# A nanobody interface on transcription termination factor Rho

An aspartate projecting from a short helix marked the site examined on transcription termination factor Rho from Thermodesulfobacteriota. Near it lay a glutamate, a hydrophobic patch and an exposed loop. The structures and effects on binding described here all came from computation, and none was measured experimentally.

Target sequence: MAEEEKEIEEEKKGPSLPSKPLEKLTIKELREIALKIPNVQGVHGMNKAELVALLKDYFGIKEEKKRDVASIRELKKKIRELKAKREEARSKGDKKIVNILRRRISRLKKKTRRLVA

Starting nanobody: EVQLVESGGGLVQAGGSLRLSCAASGSISNSFTMRWYRQAPGKQRELVASIFGSGGILYVDSVKGRFTISRDNAENTLYLQMNSLKPEDTAVYYCWDQDLANLDLHYWGQGTQVTVSS

Predicted complex (target, then binder):
Amino acid sequence: MAEEEKEIEEEKKGPSLPSKPLEKLTIKELREIALKIPNVQGVHGMNKAELVALLKDYFGIKEEKKRDVASIRELKKKIRELKAKREEARSKGDKKIVNILRRRISRLKKKTRRLVA
Amino acid sequence: EVQLVESGGGLVQAGGSLRLSCAASGSISNSFTMRWYRQAPGKQRELVASIFGSGGILYVDSVKGRFTISRDNAENTLYLQMNSLKPEDTAVYYCWDQDLANLDLHYWGQGTQVTVSS
Repeated sequence: MAEEEKEIEEEKKGPSLPSKPLEKLTIKELREIALKIPNVQGVHGMNKAELVALLKDYFGIKEEKKRDVASIRELKKKIRELKAKREEARSKGDKKIVNILRRRISRLKKKTRRLVA
Repeated sequence: EVQLVESGGGLVQAGGSLRLSCAASGSISNSFTMRWYRQAPGKQRELVASIFGSGGILYVDSVKGRFTISRDNAENTLYLQMNSLKPEDTAVYYCWDQDLANLDLHYWGQGTQVTVSS
């Protein structure tokens, strides 16, 4: 009982996260943590992505910097997906689709470089 | 393009109330998460409250029980009802809106001044 209150005091001294990333927790685990927050409403109606965002807001995680990293990961994932679709179209001889995907991949690579610089 | 316009700020005595509004101008906005932030002179902009796409809500500890965030689905308007105002609440208040179709895209309002006198 008293040790849970000490953990709350550590939160005031700076952000601390569970040892496991919030994205790796189950929705049930995320909900259990969120329900302990006295100034939150509507937890049961939230999906996993919203629960992760809620807890990041509560713990004061720097969204702008982590969002930039997440945006880069999402862009790189999309580039890999489009490259796979381009190779499929190439094997089928669909040169029109290959050209469309090449242009989309190029634009995403340029956007990724701007975010890294 | 979505433009956010805050209103409802002003000067109020401690213990008083204000209601802030944030409306999108132009085309109909598809919003996912919406937030209120505030920035006091010489300080960094800080979160006040979040309202999520599902309707879930988070308040920071300093406004718990005094502020109420809400959203009008029909008007796509974000509100912040501020009660029991304290001089510490003095700041420029900003509306923040995350685009539903592209979660990397968000918009800031221009801000509305709230001043709480003792």

Residues were numbered sequentially along each chain, without an antibody numbering scheme. In the starting model, the aspartate, target D57, met binder R35, L47 and S50, while the binder's CDR2 ran from target E50 across the hydrophobic patch to target Q41 and N39. Each candidate was made from, and compared with, the best design so far, termed the template.

## The helix aspartate and the periphery

Due to the mutation of R to H at position 35, in CDR1, the predicted interaction was undermined. Binder R35 had formed a salt bridge with target D57, whereas the candidate could not be placed reliably. Histidine, shorter and mostly neutral, was probably a poor substitute in that ion pair.

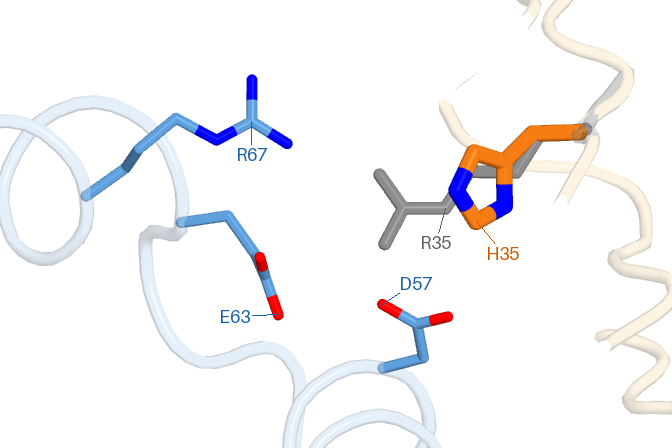
R to H at position 35 is shown near target D57, E63 and R67, with the old side chain gray, the new one orange and target residues blue. Here and below, any dashes link polar atoms that lie close in one sampled model; the description keeps to bonds found in a majority of the models.

The next change was H to D at position 106, in CDR3, and the binder's modelled hold became tighter. Neither residue made lasting contact with Rho, but the pose shifted, and binder F52 replaced F32 in packing against target E50. The contacts did not clearly explain the gain. This candidate became the template.

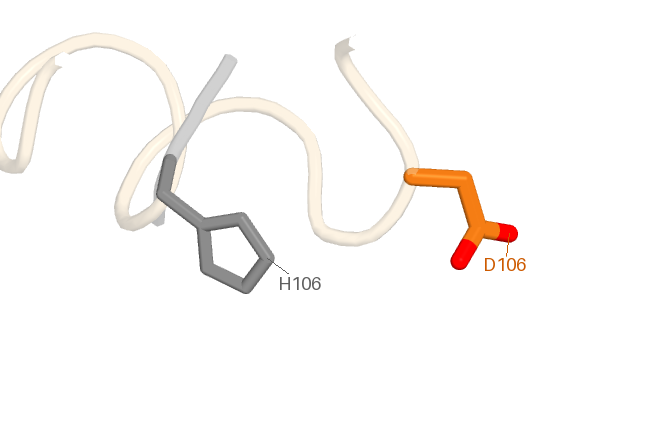
H to D at position 106 is shown with no target residue close enough to draw.

For S to A at position 27, in CDR1, predicted affinity stayed about level. The serine had no stable partner, while in the shifted pose the alanine rested against target I100 and binder D99 formed a salt bridge with target R104. Added contacts thus did not guarantee a better design, and the template was retained.

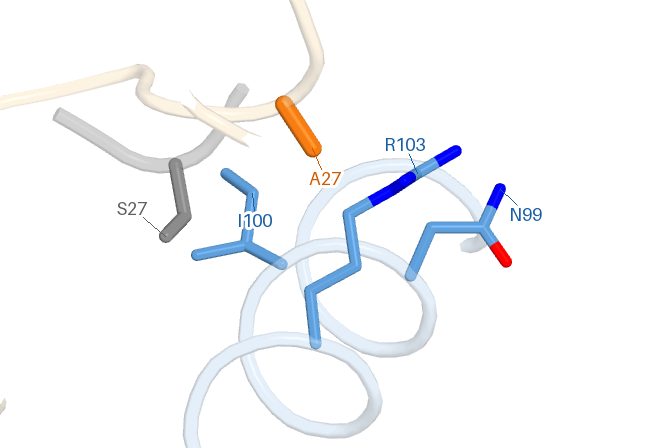
S to A at position 27 is shown near target N99, I100 and R103.

When R to H at position 35 was tried again, now alongside D106, the computed interaction was severely undermined. Once more, removing the arginine that paired with target D57 left no dependable pose. The agreement between backgrounds suggested that a long, positively charged side chain suited this position.

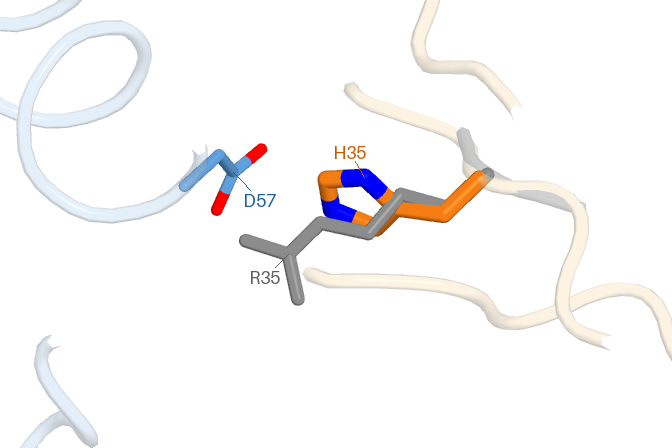
R to H at position 35 is shown beside target D57.

## The helical face under CDR2

One candidate combined S to D at position 50 with L to P at position 58, and its expected hold was far looser. Binder S50 had hydrogen-bonded to target D57, and binder L58 had lain against target L54, D57 and Y58. No reliable arrangement replaced these contacts. The new aspartate may have repelled target D57, and proline may have distorted the strand, but their effects could not be separated.

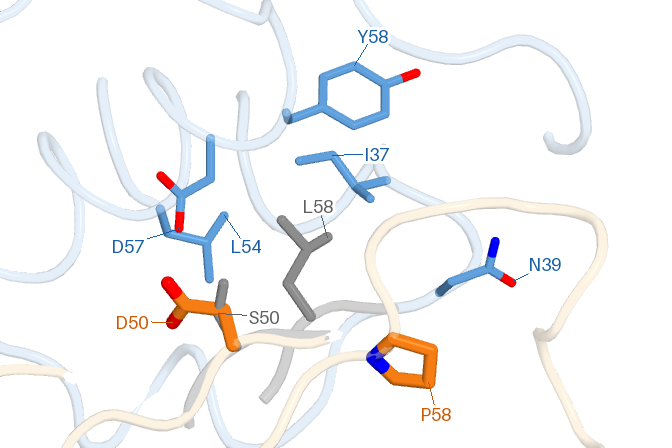
S to D at position 50 and L to P at position 58 are shown with target I37, N39, L54, D57 and Y58.

With F to I at position 52, predicted affinity fell sharply. The phenylalanine had covered target M46, E50, A53 and L54, and the isoleucine candidate had no well-defined position on Rho. Hydrophobicity alone appeared insufficient, perhaps because a branched aliphatic side chain could not span the patch as the flat ring had.

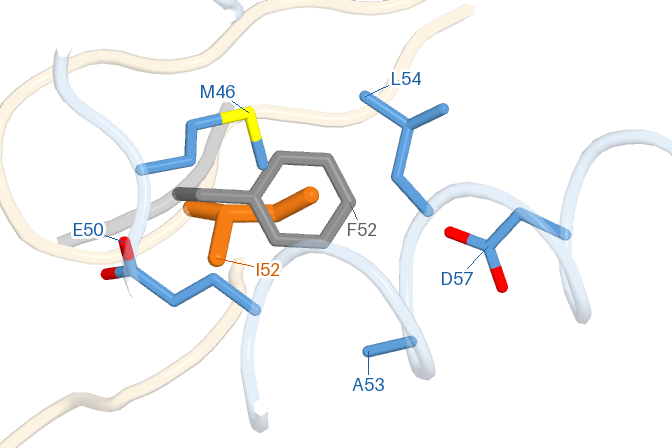
F to I at position 52 is shown against target M46, E50, A53, L54 and D57.

Owing to R to V at position 35 together with S to P at position 54, the modelled interaction was greatly weakened. The template's salt bridge from R35 to target D57 and its hydrogen bonds from S54 to target E50 gave way to an uncertain pose. Valine carries no charge, and proline has neither a hydroxyl nor a backbone NH, so either mutation could have been responsible.

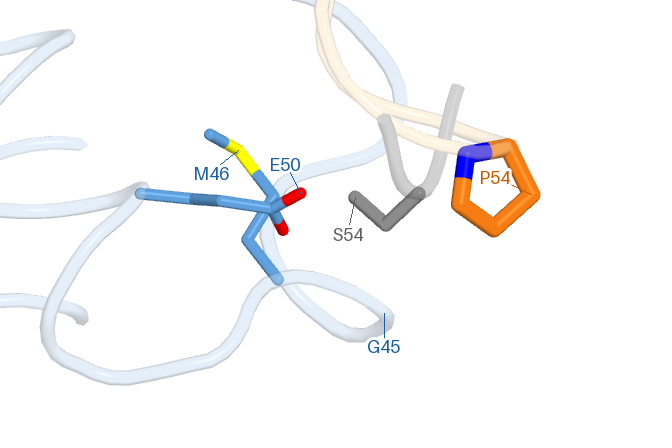
S to P at position 54 is shown with target G45, M46 and E50.

A milder substitution, S to N at position 54, made the predicted hold much looser. Serine had engaged target E50 through both backbone and side chain, and the asparagine candidate could not be positioned with confidence. Since asparagine can also donate hydrogen bonds, the turn probably depended on serine's small size and geometry.

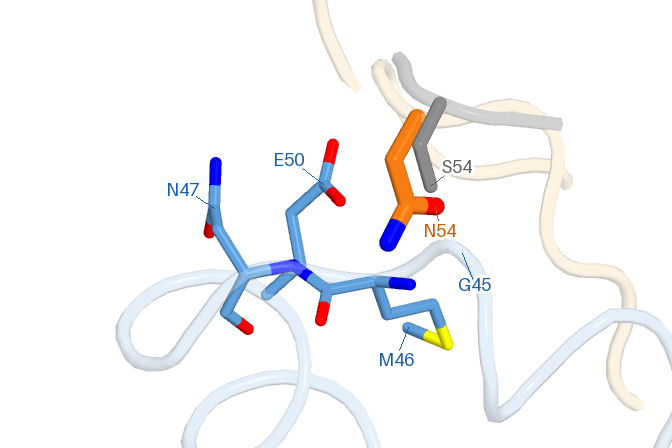
S to N at position 54 is shown with target G45, M46, N47 and E50.

## CDR3, CDR1 and the end of CDR2

With L to G at position 100 and L to R at position 103, computed affinity went up. Neither CDR3 position touched Rho consistently before or after, so direct contacts did not explain the result, and neither mutation could be credited alone. Both were carried forward. In the new template's shifted pose, binder F32 and D99 lay against target R73.

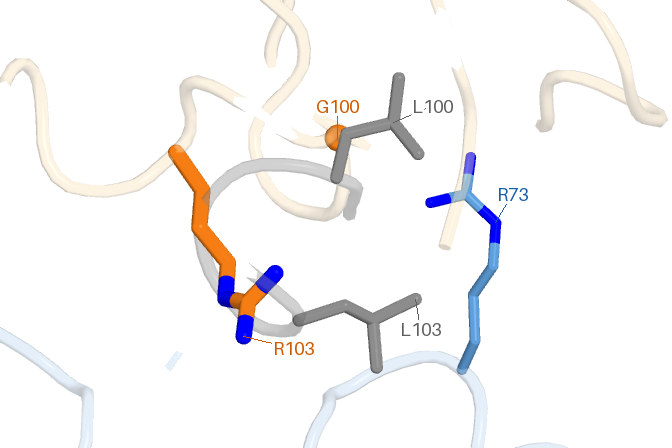
L to G at position 100 and L to R at position 103 are shown with target R73.

Due to L to K at position 58 and D to K at position 99, the predicted interaction was badly undermined. Binder L58 had packed against target L54, D57 and Y58, while binder D99 had hydrogen-bonded to target S71 and the R73 backbone and formed a salt bridge with R73. The candidate yielded no trustworthy pose. A charge on the hydrophobic patch and a charge reversal beside the arginine were both plausible causes.

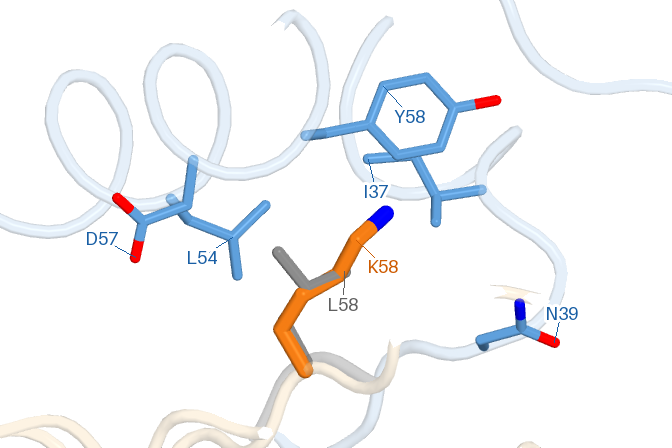
L to K at position 58 is shown with target I37, N39, L54, D57 and Y58.

The change of N to D at position 102 left the modelled hold looser. Neither side chain had a steady partner on Rho, but the binder moved and its F32 lost contact with target R73. Any effect therefore seemed indirect, and the template stood.

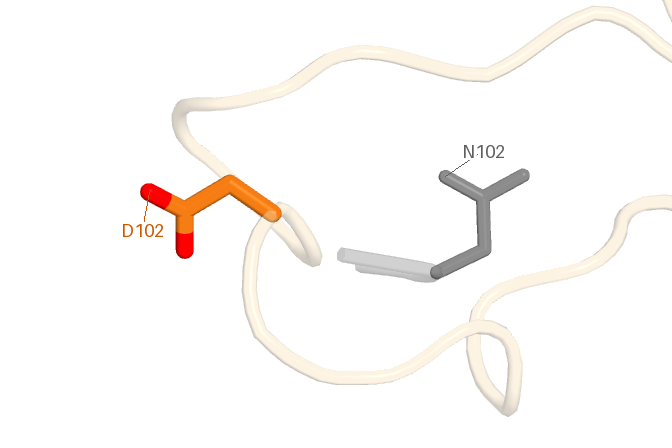
N to D at position 102 is shown with no target residue within drawing range.

For Y to N at position 59 with D to Y at position 99, expected affinity dropped steeply. In the altered pose, binder N59 preserved the backbone hydrogen bond to target N39, but Y99 kept none of the aspartate's contacts with target S71 and R73. That loss offered one explanation, although a contribution from removing the ring at position 59 could not be excluded.

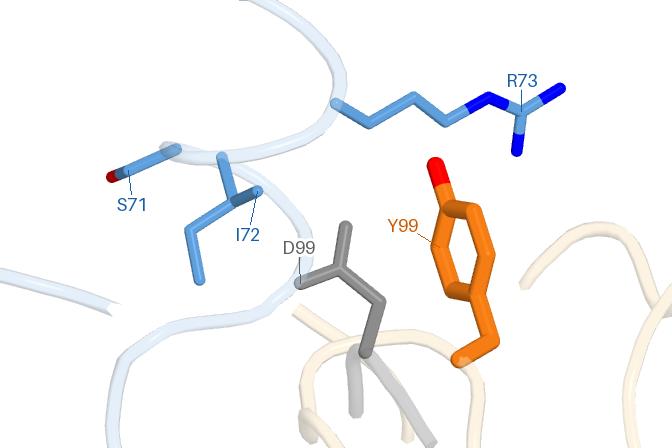
D to Y at position 99 is shown with target S71, I72 and R73.

As a result of F to N at position 32 and Y to R at position 59, the computed interaction was strongly undermined. The pose shifted, and binder N32 lacked the phenylalanine's packing against target R73, while R59 still paired with the backbone of target N39. Either lost aromatic ring may have mattered, and the surviving backbone bond was not enough to compensate.

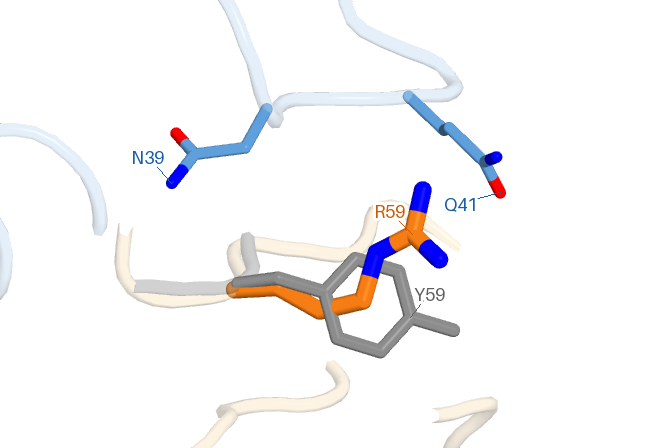
Y to R at position 59 is shown with target N39 and Q41.

The next candidate joined T to L at position 33 with N to D at position 102, and its predicted hold was tighter. Binder T33 had made no stable contact, L33 only grazed target D57, and position 102 remained without a partner. The larger change involved binder F32, which left target R73 and settled on target A49, E50 and A53.

Because D102 alone had been unfavorable on the same template, the improvement pointed to L33, at least in the presence of D102. The leucine may have worked by steering the neighboring ring onto the helix. Both mutations entered the template.

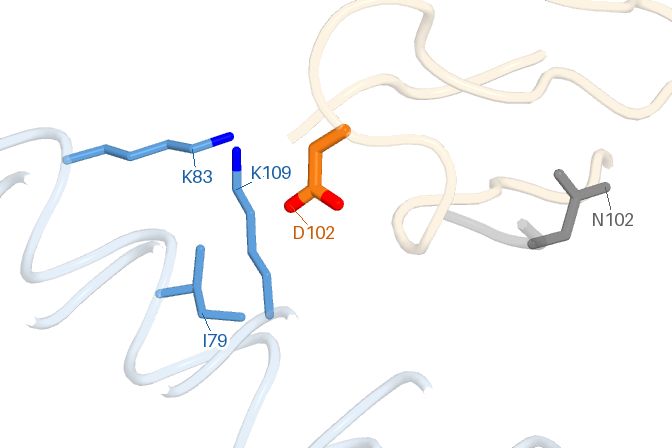
N to D at position 102 is shown with target I79, K83 and K109.

## The CDR2 strands and the target loop

With S to Y at position 50 and Y to S at position 59, modelled affinity fell markedly. Binder Y50 still hydrogen-bonded to target D57 and also packed against it and target L54, while S59 retained the backbone-mediated bonds to target N39. As the pose moved, binder L58 reached target V40 and binder K64 gained a hydrogen bond to target N39. However, binder R35, L47 and L58 all lost contact with target D57. The bulky tyrosine may have crowded them away, although its effect was not isolated.

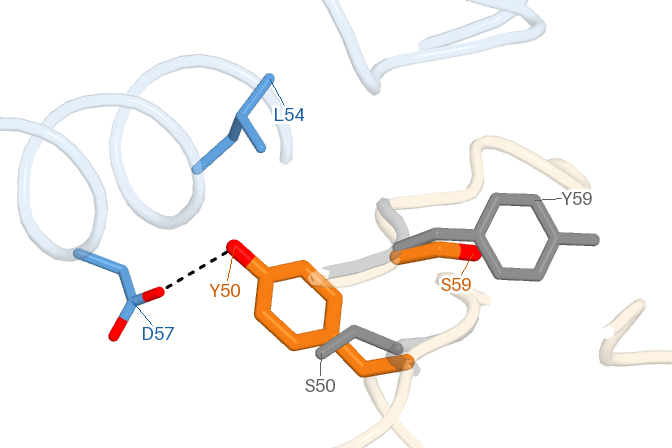
S to Y at position 50 and Y to S at position 59 are shown with target L54 and D57.

Due to G to I at position 56, the predicted interaction was greatly undermined. Glycine had only brushed target Q41, G42 and M46. Isoleucine packed against the latter two, but the binder shifted and its G53 and S54 lost their hydrogen bonds to target E50. The added bulk seemed to lever the CDR2 turn away from the glutamate.

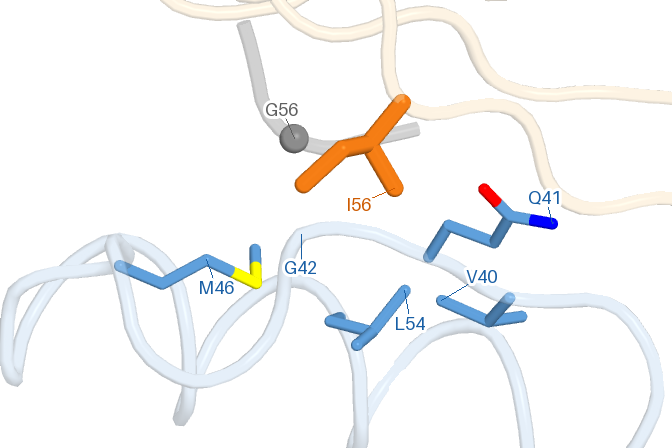
G to I at position 56 is shown with target V40, Q41, G42, M46 and L54.

After the change of I to Y at position 57, the computed hold was looser. The backbone hydrogen bond to target Q41 persisted, and the tyrosine added packing against the same residue. The pose shifted, but the contacts gave no evident reason for the decline, and the mutation was not kept.

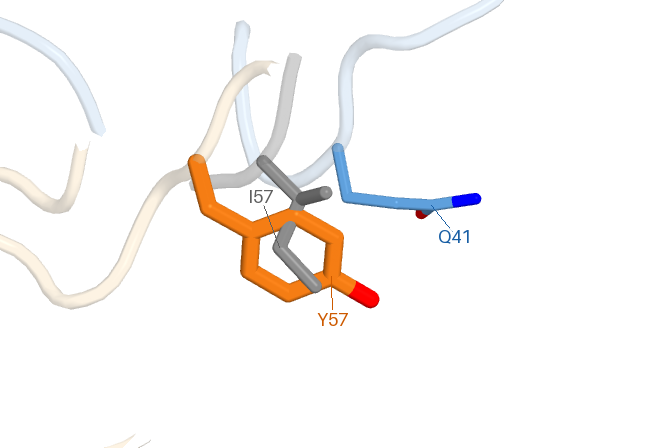
I to Y at position 57 is shown beside target Q41.

## The interface as a whole

The best design carried T to L at position 33, L to G at position 100, N to D at position 102, L to R at position 103 and H to D at position 106. It was predicted to bind far better than the starting nanobody, and its interface was modelled with confidence.

Final nanobody: EVQLVESGGGLVQAGGSLRLSCAASGSISNSFLMRWYRQAPGKQRELVASIFGSGGILYVDSVKGRFTISRDNAENTLYLQMNSLKPEDTAVYYCWDQDGADRDLDYWGQGTQVTVSS

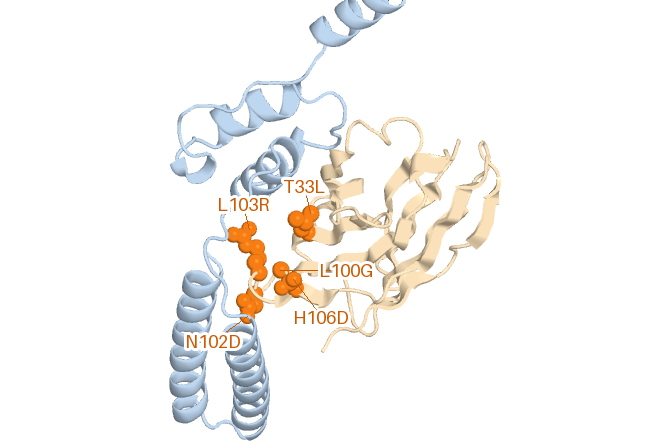
The final complex is shown with the target pale blue, the binder pale orange and side chains that differ from the start as orange spheres.

The predictions favored a binder that satisfied both acidic residues of the helix and covered the adjoining hydrophobic patch. Target D57 was best served by a long cation at binder position 35 and a small hydroxyl at 50, with L47 packed alongside. Target E50 was held by the binder's compact G53 and S54 turn. Aromatic rings at binder positions 32 and 52 and a leucine at 58 covered the helical face. Along the target loop, the backbones of binder I57 and Y59 paired with Q41 and N39, and binder D61 and K64 also met N39.

The predictions disfavored shortening R35, replacing F52 or S54, and adding bulk at binder positions 56 or 57. Candidates altered at 50, 58, 59 or 99 also fared poorly, though always with a second mutation present. The favored designs left CDR2 intact and varied CDR1 and CDR3 residues that had little or no contact with Rho, apparently improving how the existing binding surface sat on the target.